Researcher: What surface does the binder cover on this target, a type 3 hydrolase of the haloacid dehalogenase family from Hippea?

Modeller: A helix and the strands beside it, where hydrophobic side chains lie among several glutamates and a lysine. All structures and changes in binding here are computed, not measured.

Researcher: The target sequence is: MKFSVDGKEFNFKYIISDYTGTLSEHSKLIPCVKEKIHKLKNRFEGIIVLTADTMGSAEKELSNLNIELKILNENTAIQKREFIESLGAENCIALGNGNNDIEMFKVAGLSLAIVNKDGCNAKLIQHADLVFNSICDALDALINSKILISLLRN

The starting design, an 89-residue minibinder, is: MEVKDYGKMTRRELLRELREILRSAPRYGARAAFAVEIGVYLLAISARTEEDRATLRELRRLAERAARANPDFRSVVEYTEKQIAKRAQ

This is the structural model for those sequences.
């Protein structure tokens, strides 16, 4: 995904997202996510969900989306950061709502905090570039870069 | 173990790194196993040829040996198999 803000060019290759409380609420995938992720797949080299969900609910809900799901099994905050650093963190747009997303947000090229019905960690917001009160609106801003540019420009 | 930027490596450099870790698995822990999974992911999404897919199958075989020598690498076997299956089309 390429766009320019105030004469500076950005080229993001990856969307990295938490599942619980970011793409889901009350343990269910938010309805808009499937359609909007489908619109984004051709703009990015990868759309990856990082989760500690060992109960398999993320796998079940995401099985039909043809996106990458990576289950994290130890120090999830550090693993999220390490994952995006290994991709080149400047190439990554990070989405999250929880305390364990802070380390990832600190290094991501762009970070979007999602405030949904499950809440959003207040310290995470301090490390976010942008805050959305809906994952649907956040994904729309990634689909229509004019929205994103309007929020980032001086 | 320091986190390396695998995204700056060529496929050849990355493959050399992953082979080194897997062949020396008893010297490493779970953090190195996680790093190998990231490397496998990067090789899988950029795989375009039958040779590239054969490389993933080689890495699965190395991961199987690594997991027998060091249980921390059992997750690498599962992850590599998942990536191979997803790229079988």
């Amino acid at each position: 995904m390429k766009f320019s803000v105030d004469g500076k060019e950005f080229n993001f290759k990856y969307i990295i997202s938490d599942y619980t409380g970011t793409l889901s609420e009350h343990s269910k995938l938010i309805p808009c996510v499937k359609e909007k992720i489908h619109k984004l797949k051709n703009r990015f080299e990868g759309i990856i969900v990082l989760t500690a969900d060992t109960m398999g609910s993320a796998e079940k809900e995401l099985s039909n989306l043809n996106i990458e799901l990576k289950i994290l099994n130890e120090n999830t905050a550090i693993q999220k950061r390490e994952f995006i650093e290994s991709l080149g963190a400047e190439n990554c747009i990070a989405l999250g709502n929880g305390n364990n997303d802070i380390e990832m947000f600190k290094v991501a090229g762009l970070s979007l905090a999602i405030v949904n019905k499950d809440g959003c960690n207040a310290k995470l917001i301090q490390h976010a570039d942008l805050v959305f009160n809906s994952i649907c609106d956040a994904l729309d801003a990634l689909i229509n870069s004019k929205i994103l540019i309007s929020l980032l420009r001086n | 173990m320091e986190v390396k930027d695998y995204g700056k490596m060529t496929r050849r450099e990355l493959l050399r790194e992953l082979r080194e870790i897997l062949r020396s698995a008893p010297r490493y822990g779970a953090r190195a196993a996680f790093a190998v999974e990231i490397g496998v992911y990067l090789l899988a999404i950029s795989a375009r040829t039958e040779e590239d897919r054969a490389t993933l199958r080689e890495l699965r075989r190395l991961a199987e040996r690594a997991a027998r020598a060091n249980p921390d690498f059992r997750s690498v076997v599962e992850y590599t198999e998942k990536q191979i299956a997803k790229r079988a089309q």

How does it sit?

Modeller: Its second helix lies across the target's Ile48, Lys70, Leu72, Phe83 and Leu87. Its N-terminal loop pairs with the backbone of target Ser86, and its fourth helix reaches target Glu68. Each candidate is compared with the reference, the best design so far.

Researcher: Take alanine 35 to leucine, in the second helix. The alanine has no steady contact with the target.

Modeller: Predicted affinity increases greatly, and this becomes the reference. Leu35 only brushes target Glu82 and Ser86, while binder Tyr6 now rests against Ser86 and binder Lys86 loses a backbone hydrogen bond to target Ile67. The larger side chain may fill space and steady the loop, though such light contacts hardly explain the size of the gain.

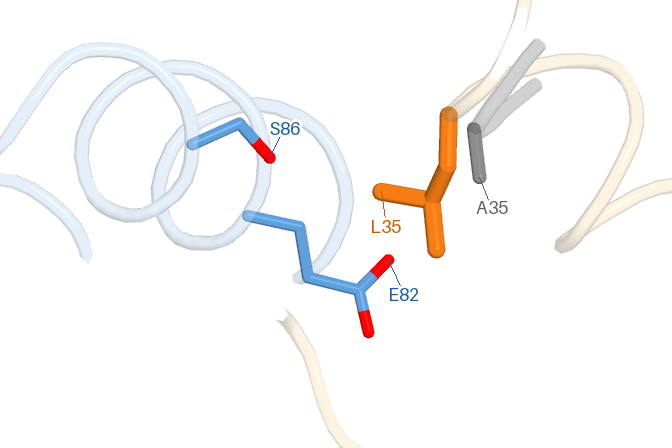
Alanine 35 to leucine beside target Glu82 and Ser86, with the old side chain gray, the new one orange and target residues blue. Each close-up shows one of several predicted models, with close polar atoms joined by dashes; the discussion ignores those that don't recur across predictions.

Researcher: What about lysine 4 to arginine? This loop lysine grazes the target's Glu85 and Ser86.

Modeller: The predicted effect is negative. Arginine keeps the charge and the faint contacts, and binder Lys82 gains a hydrogen bond to the backbone of target Leu69, so the contacts don't explain the decline.

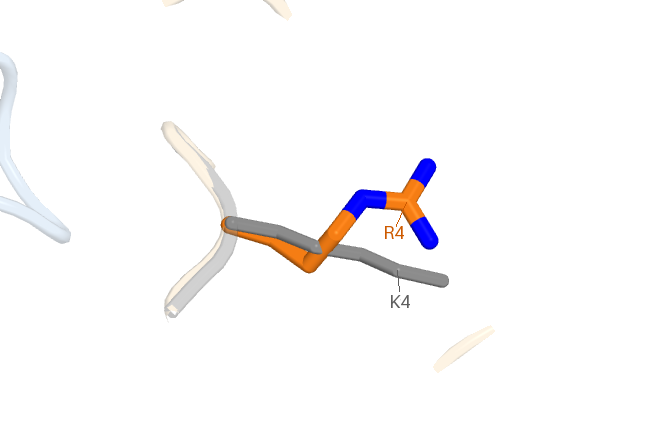
Lysine 4 to arginine, with no target residue near enough to draw.

Researcher: And lysine 4 to serine, at that same spot by target Glu85 and Ser86?

Modeller: It scores far below the reference. Ser4 makes no lasting contact. Binder Val3 leaves target Glu85, and binder Asp5 loses its hydrogen bond to target Gly88 while moving away from Glu90. Although binder Lys86 regains its bond to target Ile67, the loop seems less well seated.

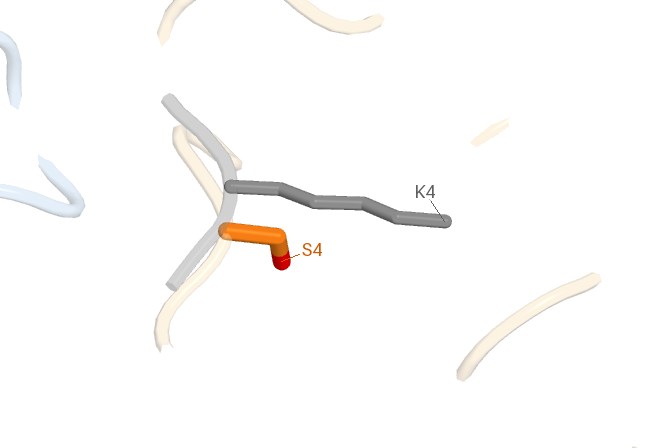
Lysine 4 to serine, with no target residue within drawing range.

Researcher: In the fourth helix, Gln83 hydrogen-bonds to target Glu68. What does glutamine 83 to asparagine do?

Modeller: The modelled interface deteriorates sharply. Asn83 only skims Glu68. It has the same amide on a chain one carbon shorter, probably too short to make the bond.

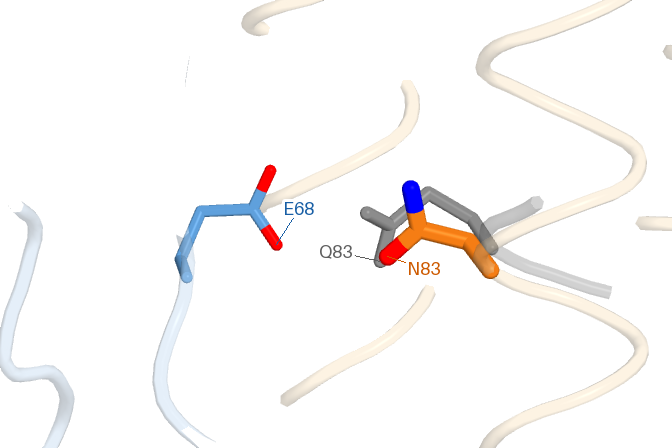
Glutamine 83 to asparagine, shown with target Glu68.

Researcher: Consider phenylalanine 34 to aspartate. This second-helix ring nestles among target Lys70, Leu72, Gln79 and Phe83.

Modeller: Predicted affinity decreases steeply, and the binder can't be placed reliably, so new contacts are unknown. A small charged group is presumably a poor substitute for a ring in that largely nonpolar patch.

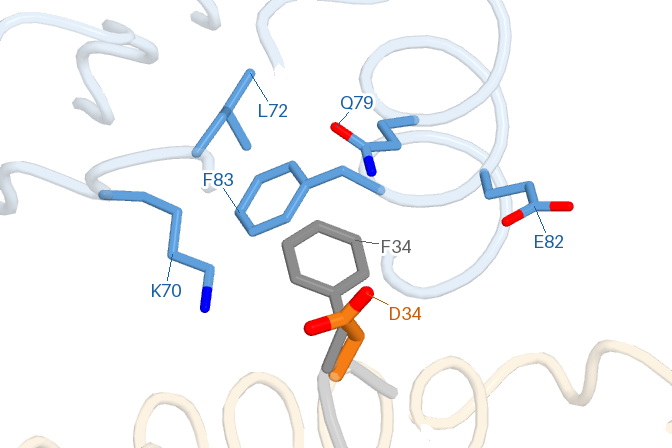
Phenylalanine 34 to aspartate amid target Lys70, Leu72, Gln79, Glu82 and Phe83.

Researcher: How does lysine 8 to glutamate fare? The lysine sits in the loop, in slight contact with target Glu90.

Modeller: That candidate scores below the reference. Glu8 puts a negative charge near Glu90, likely replacing weak attraction with repulsion.

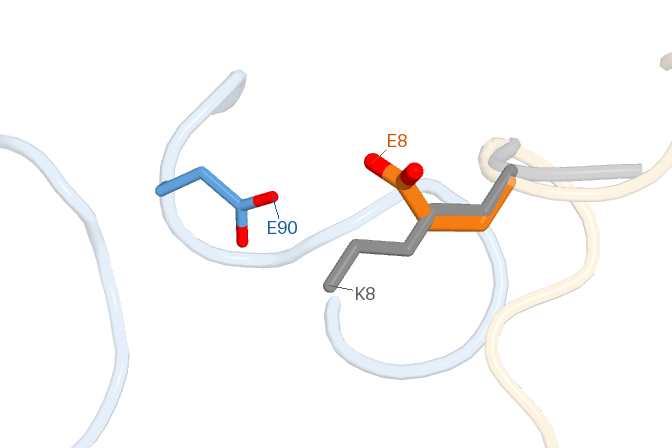
Lysine 8 to glutamate, shown with target Glu90.

Researcher: Then aspartate 5 to asparagine? In the reference, Asp5 hydrogen-bonds to the backbone of target Gly88 and lies near Glu90.

Modeller: The modelled interface improves, making this the new reference. Asn5 keeps the Gly88 bond without bringing a like charge to Glu90. The amide is nearly the same shape, so relief of repulsion is the likely cause.

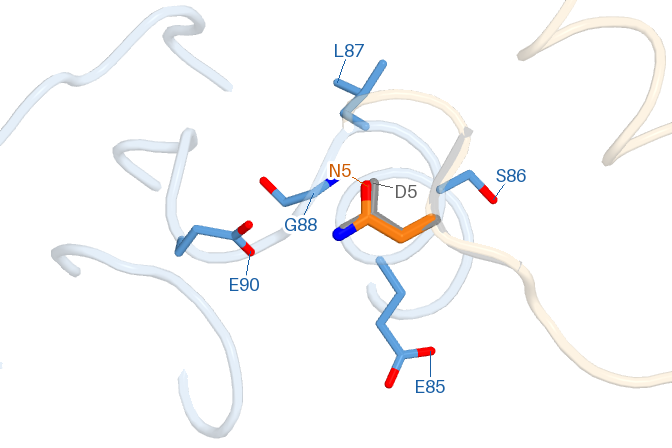
Aspartate 5 to asparagine by target Glu85, Ser86, Leu87, Gly88 and Glu90.

Researcher: What of arginine 16 to alanine, in the first helix? The arginine makes no consistent target contact.

Modeller: Predicted affinity is essentially unchanged, and the reference stands. Alanine makes none either, which suggests the position contributes little to the interface.

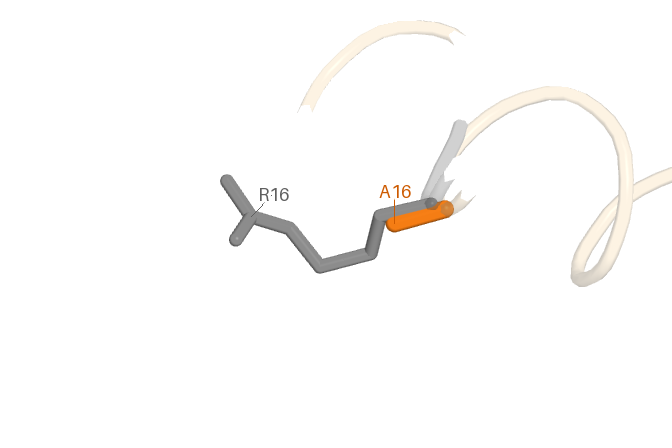
Arginine 16 to alanine, with no target residue close enough to show.

Researcher: Back in the loop, how about lysine 4 to glutamate, where the lysine brushes target Glu85 and Ser86?

Modeller: The predicted effect is strongly negative. Glu4 has the same light contacts, but binder Tyr6 stops leaning on Ser86. An acid may be unwelcome beside this glutamate-rich helix, though charge alone can't explain lysine's edge over arginine.

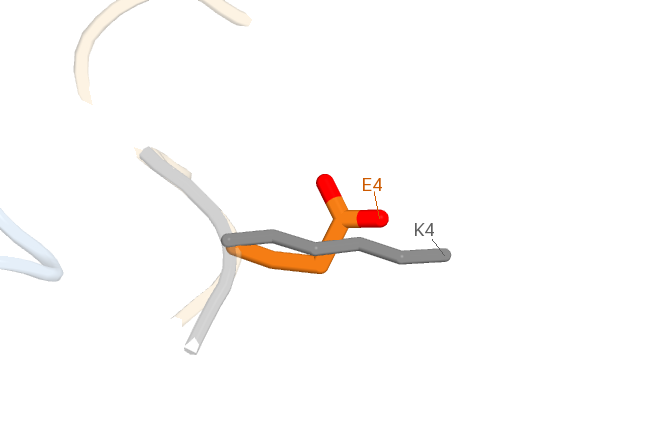
Lysine 4 to glutamate, with no target residue near enough to appear.

Researcher: Suppose we take phenylalanine 34 to glutamine, at the ring's site among target Lys70, Leu72, Gln79 and Phe83.

Modeller: It scores well below the reference. Gln34 retains only a glancing contact with Lys70. Binder Tyr6 and Arg31 also lose their packing against target Ser86 and Glu82, respectively. Since a neutral polar residue suffers too, the site probably needs hydrophobic bulk.

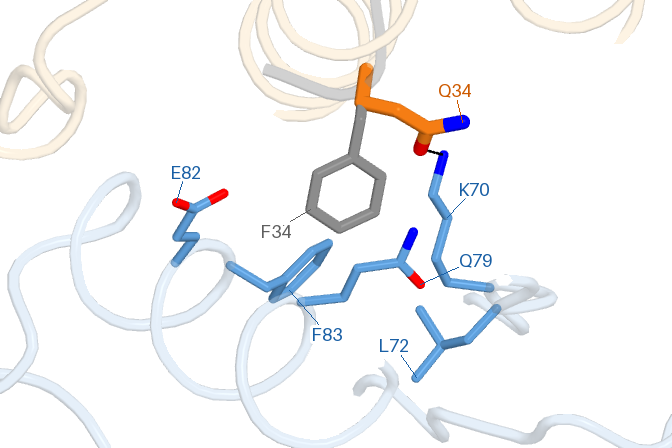
Phenylalanine 34 to glutamine among target Lys70, Leu72, Gln79, Glu82 and Phe83.

Researcher: Arg31, in the second helix, lies against target Glu82 and forms a salt bridge with it. What happens with arginine 31 to methionine?

Modeller: Predicted affinity decreases substantially. Met31 touches target Ile78 and Glu82 but offers the carboxylate no hydrogen bond. The added nonpolar contact apparently can't make up for losing a polar partner.

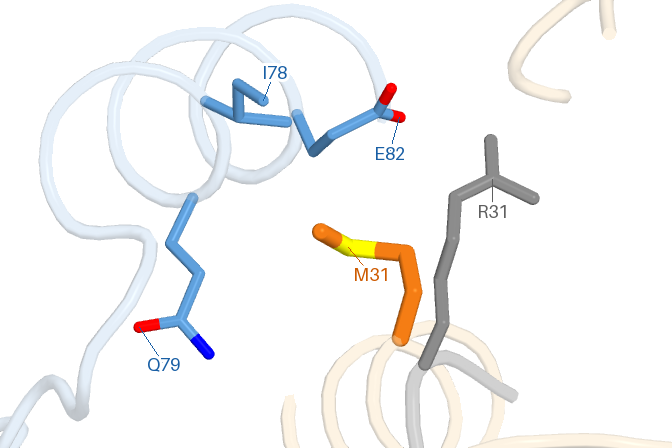
Arginine 31 to methionine near target Ile78, Gln79 and Glu82.

Researcher: And lysine 4 to histidine, given the lysine's light touch on target Glu85 and Ser86?

Modeller: The modelled interface deteriorates. His4 grazes the same residues, so the contacts give no clear reason. Lysine's flexibility and charge together may suit this spot.

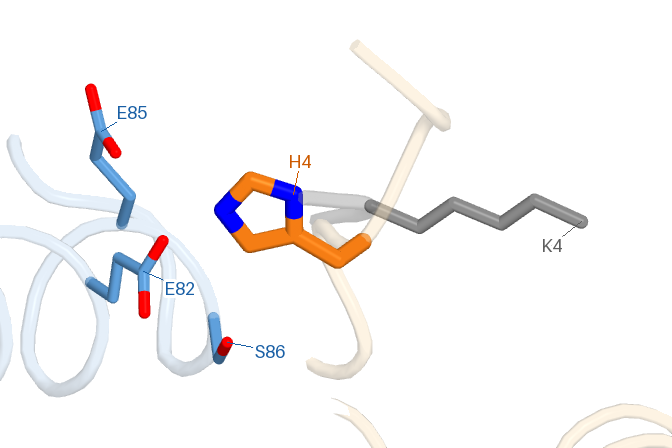
Lysine 4 to histidine beside target Glu82, Glu85 and Ser86.

Researcher: What about arginine 31 to glutamine, again at the salt bridge with target Glu82?

Modeller: The predicted effect is positive, and the swap joins the reference. Gln31 lies against Glu82 and hydrogen-bonds to it. Read alongside methionine, this suggests that a hydrogen-bond donor matters more than a charge. Why glutamine beats arginine isn't evident from the contacts.

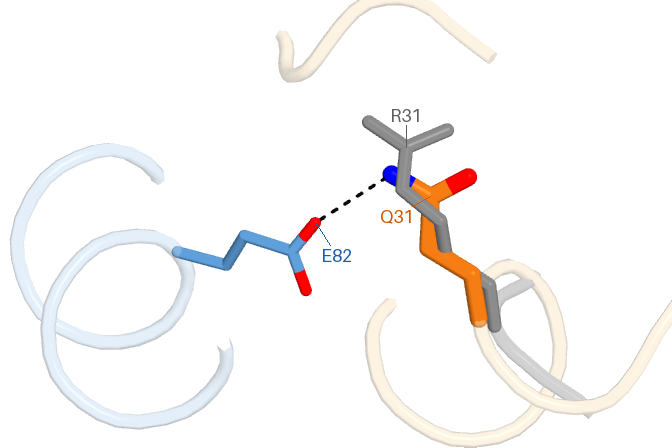
Arginine 31 to glutamine, shown with target Glu82.

Researcher: Take isoleucine 38 to leucine. This second-helix isoleucine presses against target Phe83 and Ser86.

Modeller: The candidate scores far below the reference, with no dependable binding arrangement. The two residues have the same size and similar hydrophobicity, so the fit may depend on isoleucine's branching close to the backbone.

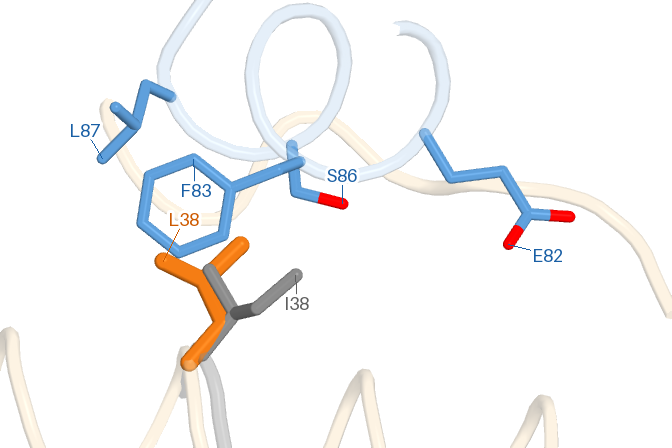
Isoleucine 38 to leucine by target Glu82, Phe83, Ser86 and Leu87.

Researcher: One turn along, Tyr41 covers target Ile48 and Glu68. How does tyrosine 41 to lysine do?

Modeller: Predicted affinity decreases greatly, and the binder's position becomes uncertain. Lysine could in principle pair with Glu68, but it probably can't replace a broad ring over Ile48.

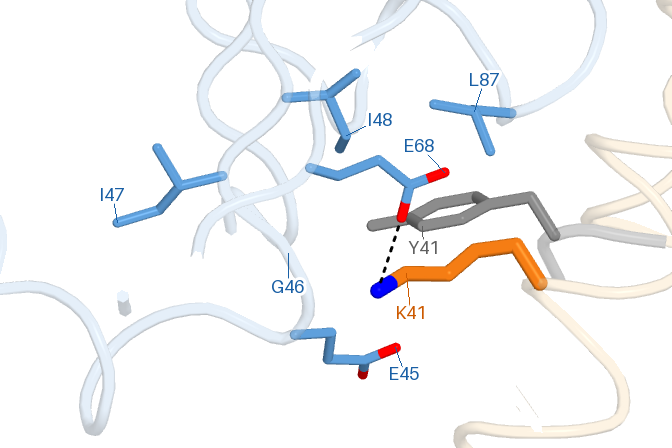
Tyrosine 41 to lysine near target Glu45, Gly46, Ile47, Ile48, Glu68 and Leu87.

Researcher: And glutamate 37 to proline, in the same helix? Glu37 lies along target Lys70 and makes a salt bridge with it.

Modeller: The predicted effect is negative. Pro37 scarcely reaches Lys70, and binder Tyr79 loses contact with it too. Binder Leu35 gains packing against target Glu82, as do binder Ile38 and Tyr41 against Leu87. That seemingly doesn't offset the lost salt bridge and proline's tendency to distort a helix.

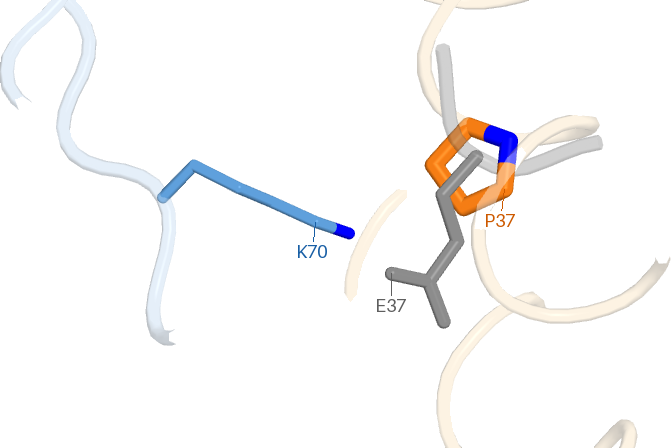
Glutamate 37 to proline, shown with target Lys70.

Researcher: Leu42, also in the second helix, meets target Leu87. What does leucine 42 to tryptophan do?

Modeller: The modelled interface deteriorates severely. Trp42 still meets Leu87, but the binder's loop suffers: Asn5 loses its bond to target Gly88, Tyr6 its packing against Ser86, and Gly7 its backbone bond to Ser86. The bulky ring may crowd the loop out.

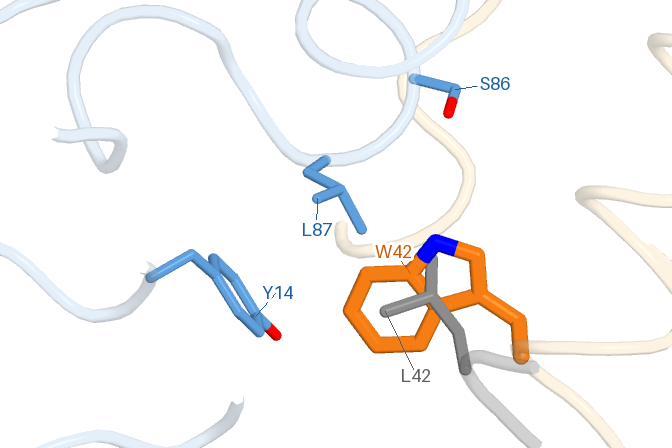
Leucine 42 to tryptophan beside target Tyr14, Ser86 and Leu87.

Researcher: How about leucine 42 to proline, at that contact with target Leu87?

Modeller: It scores far below the reference. Pro42 keeps the contact, but its surroundings rearrange. Binder Gly7 gains a backbone bond to target Glu85, and binder Ile38 gains contact with Glu82 and a backbone bond to Ser86. Meanwhile binder Val3, Asn5 and Tyr6 lose interactions with target Glu85, Gly88 and Ser86, respectively. As with tryptophan, a change of shape here seems to unseat the loop.

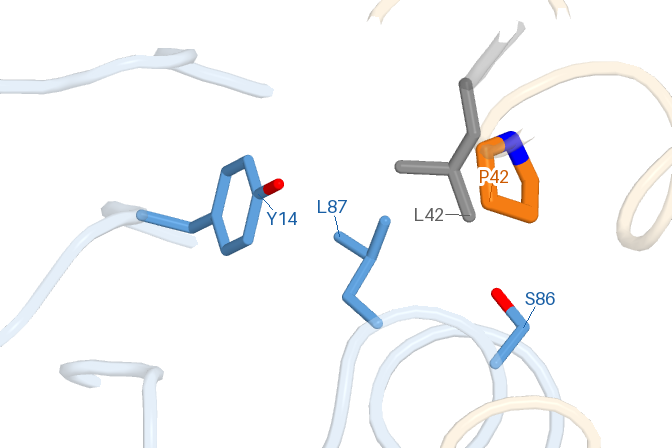
Leucine 42 to proline beside target Tyr14, Ser86 and Leu87.

Researcher: Which design comes out best overall?

Modeller: The one combining alanine 35 to leucine, aspartate 5 to asparagine and arginine 31 to glutamine. Its interface is confidently modelled, and its predicted affinity is far above the starting design's.

Its sequence is: MEVKNYGKMTRRELLRELREILRSAPRYGAQAAFLVEIGVYLLAISARTEEDRATLRELRRLAERAARANPDFRSVVEYTEKQIAKRAQ

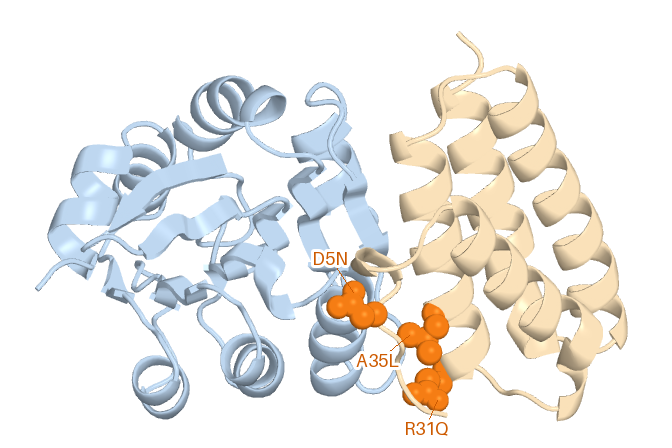
The final complex, with the target pale blue, the binder pale orange and the side chains that differ from the start as orange spheres.

Researcher: So what does this target want from a binder?

Modeller: The predictions favor a closely fitted hydrophobic face on the second helix: Phe34 by target Leu72 and Phe83, Ile38 on Phe83, Tyr41 over Ile48 and Leu42 on Leu87, with leucine at 35 alongside. Around it, they favor polar partners with enough reach: binder Gln31 for target Glu82, Gln83 for Glu68 and Glu37 for Lys70. In the binder's loop, they favor lysine at 4, a neutral amide at 5, and the backbone pairing of Tyr6 and Gly7 with target Ser86.

They disfavor acids near target Glu85 and Glu90, a nonpolar residue at binder position 31, polar replacements for the rings at 34 and 41, prolines at 37 and 42, and altered shapes at 38 and 42, even one as modest as isoleucine to leucine.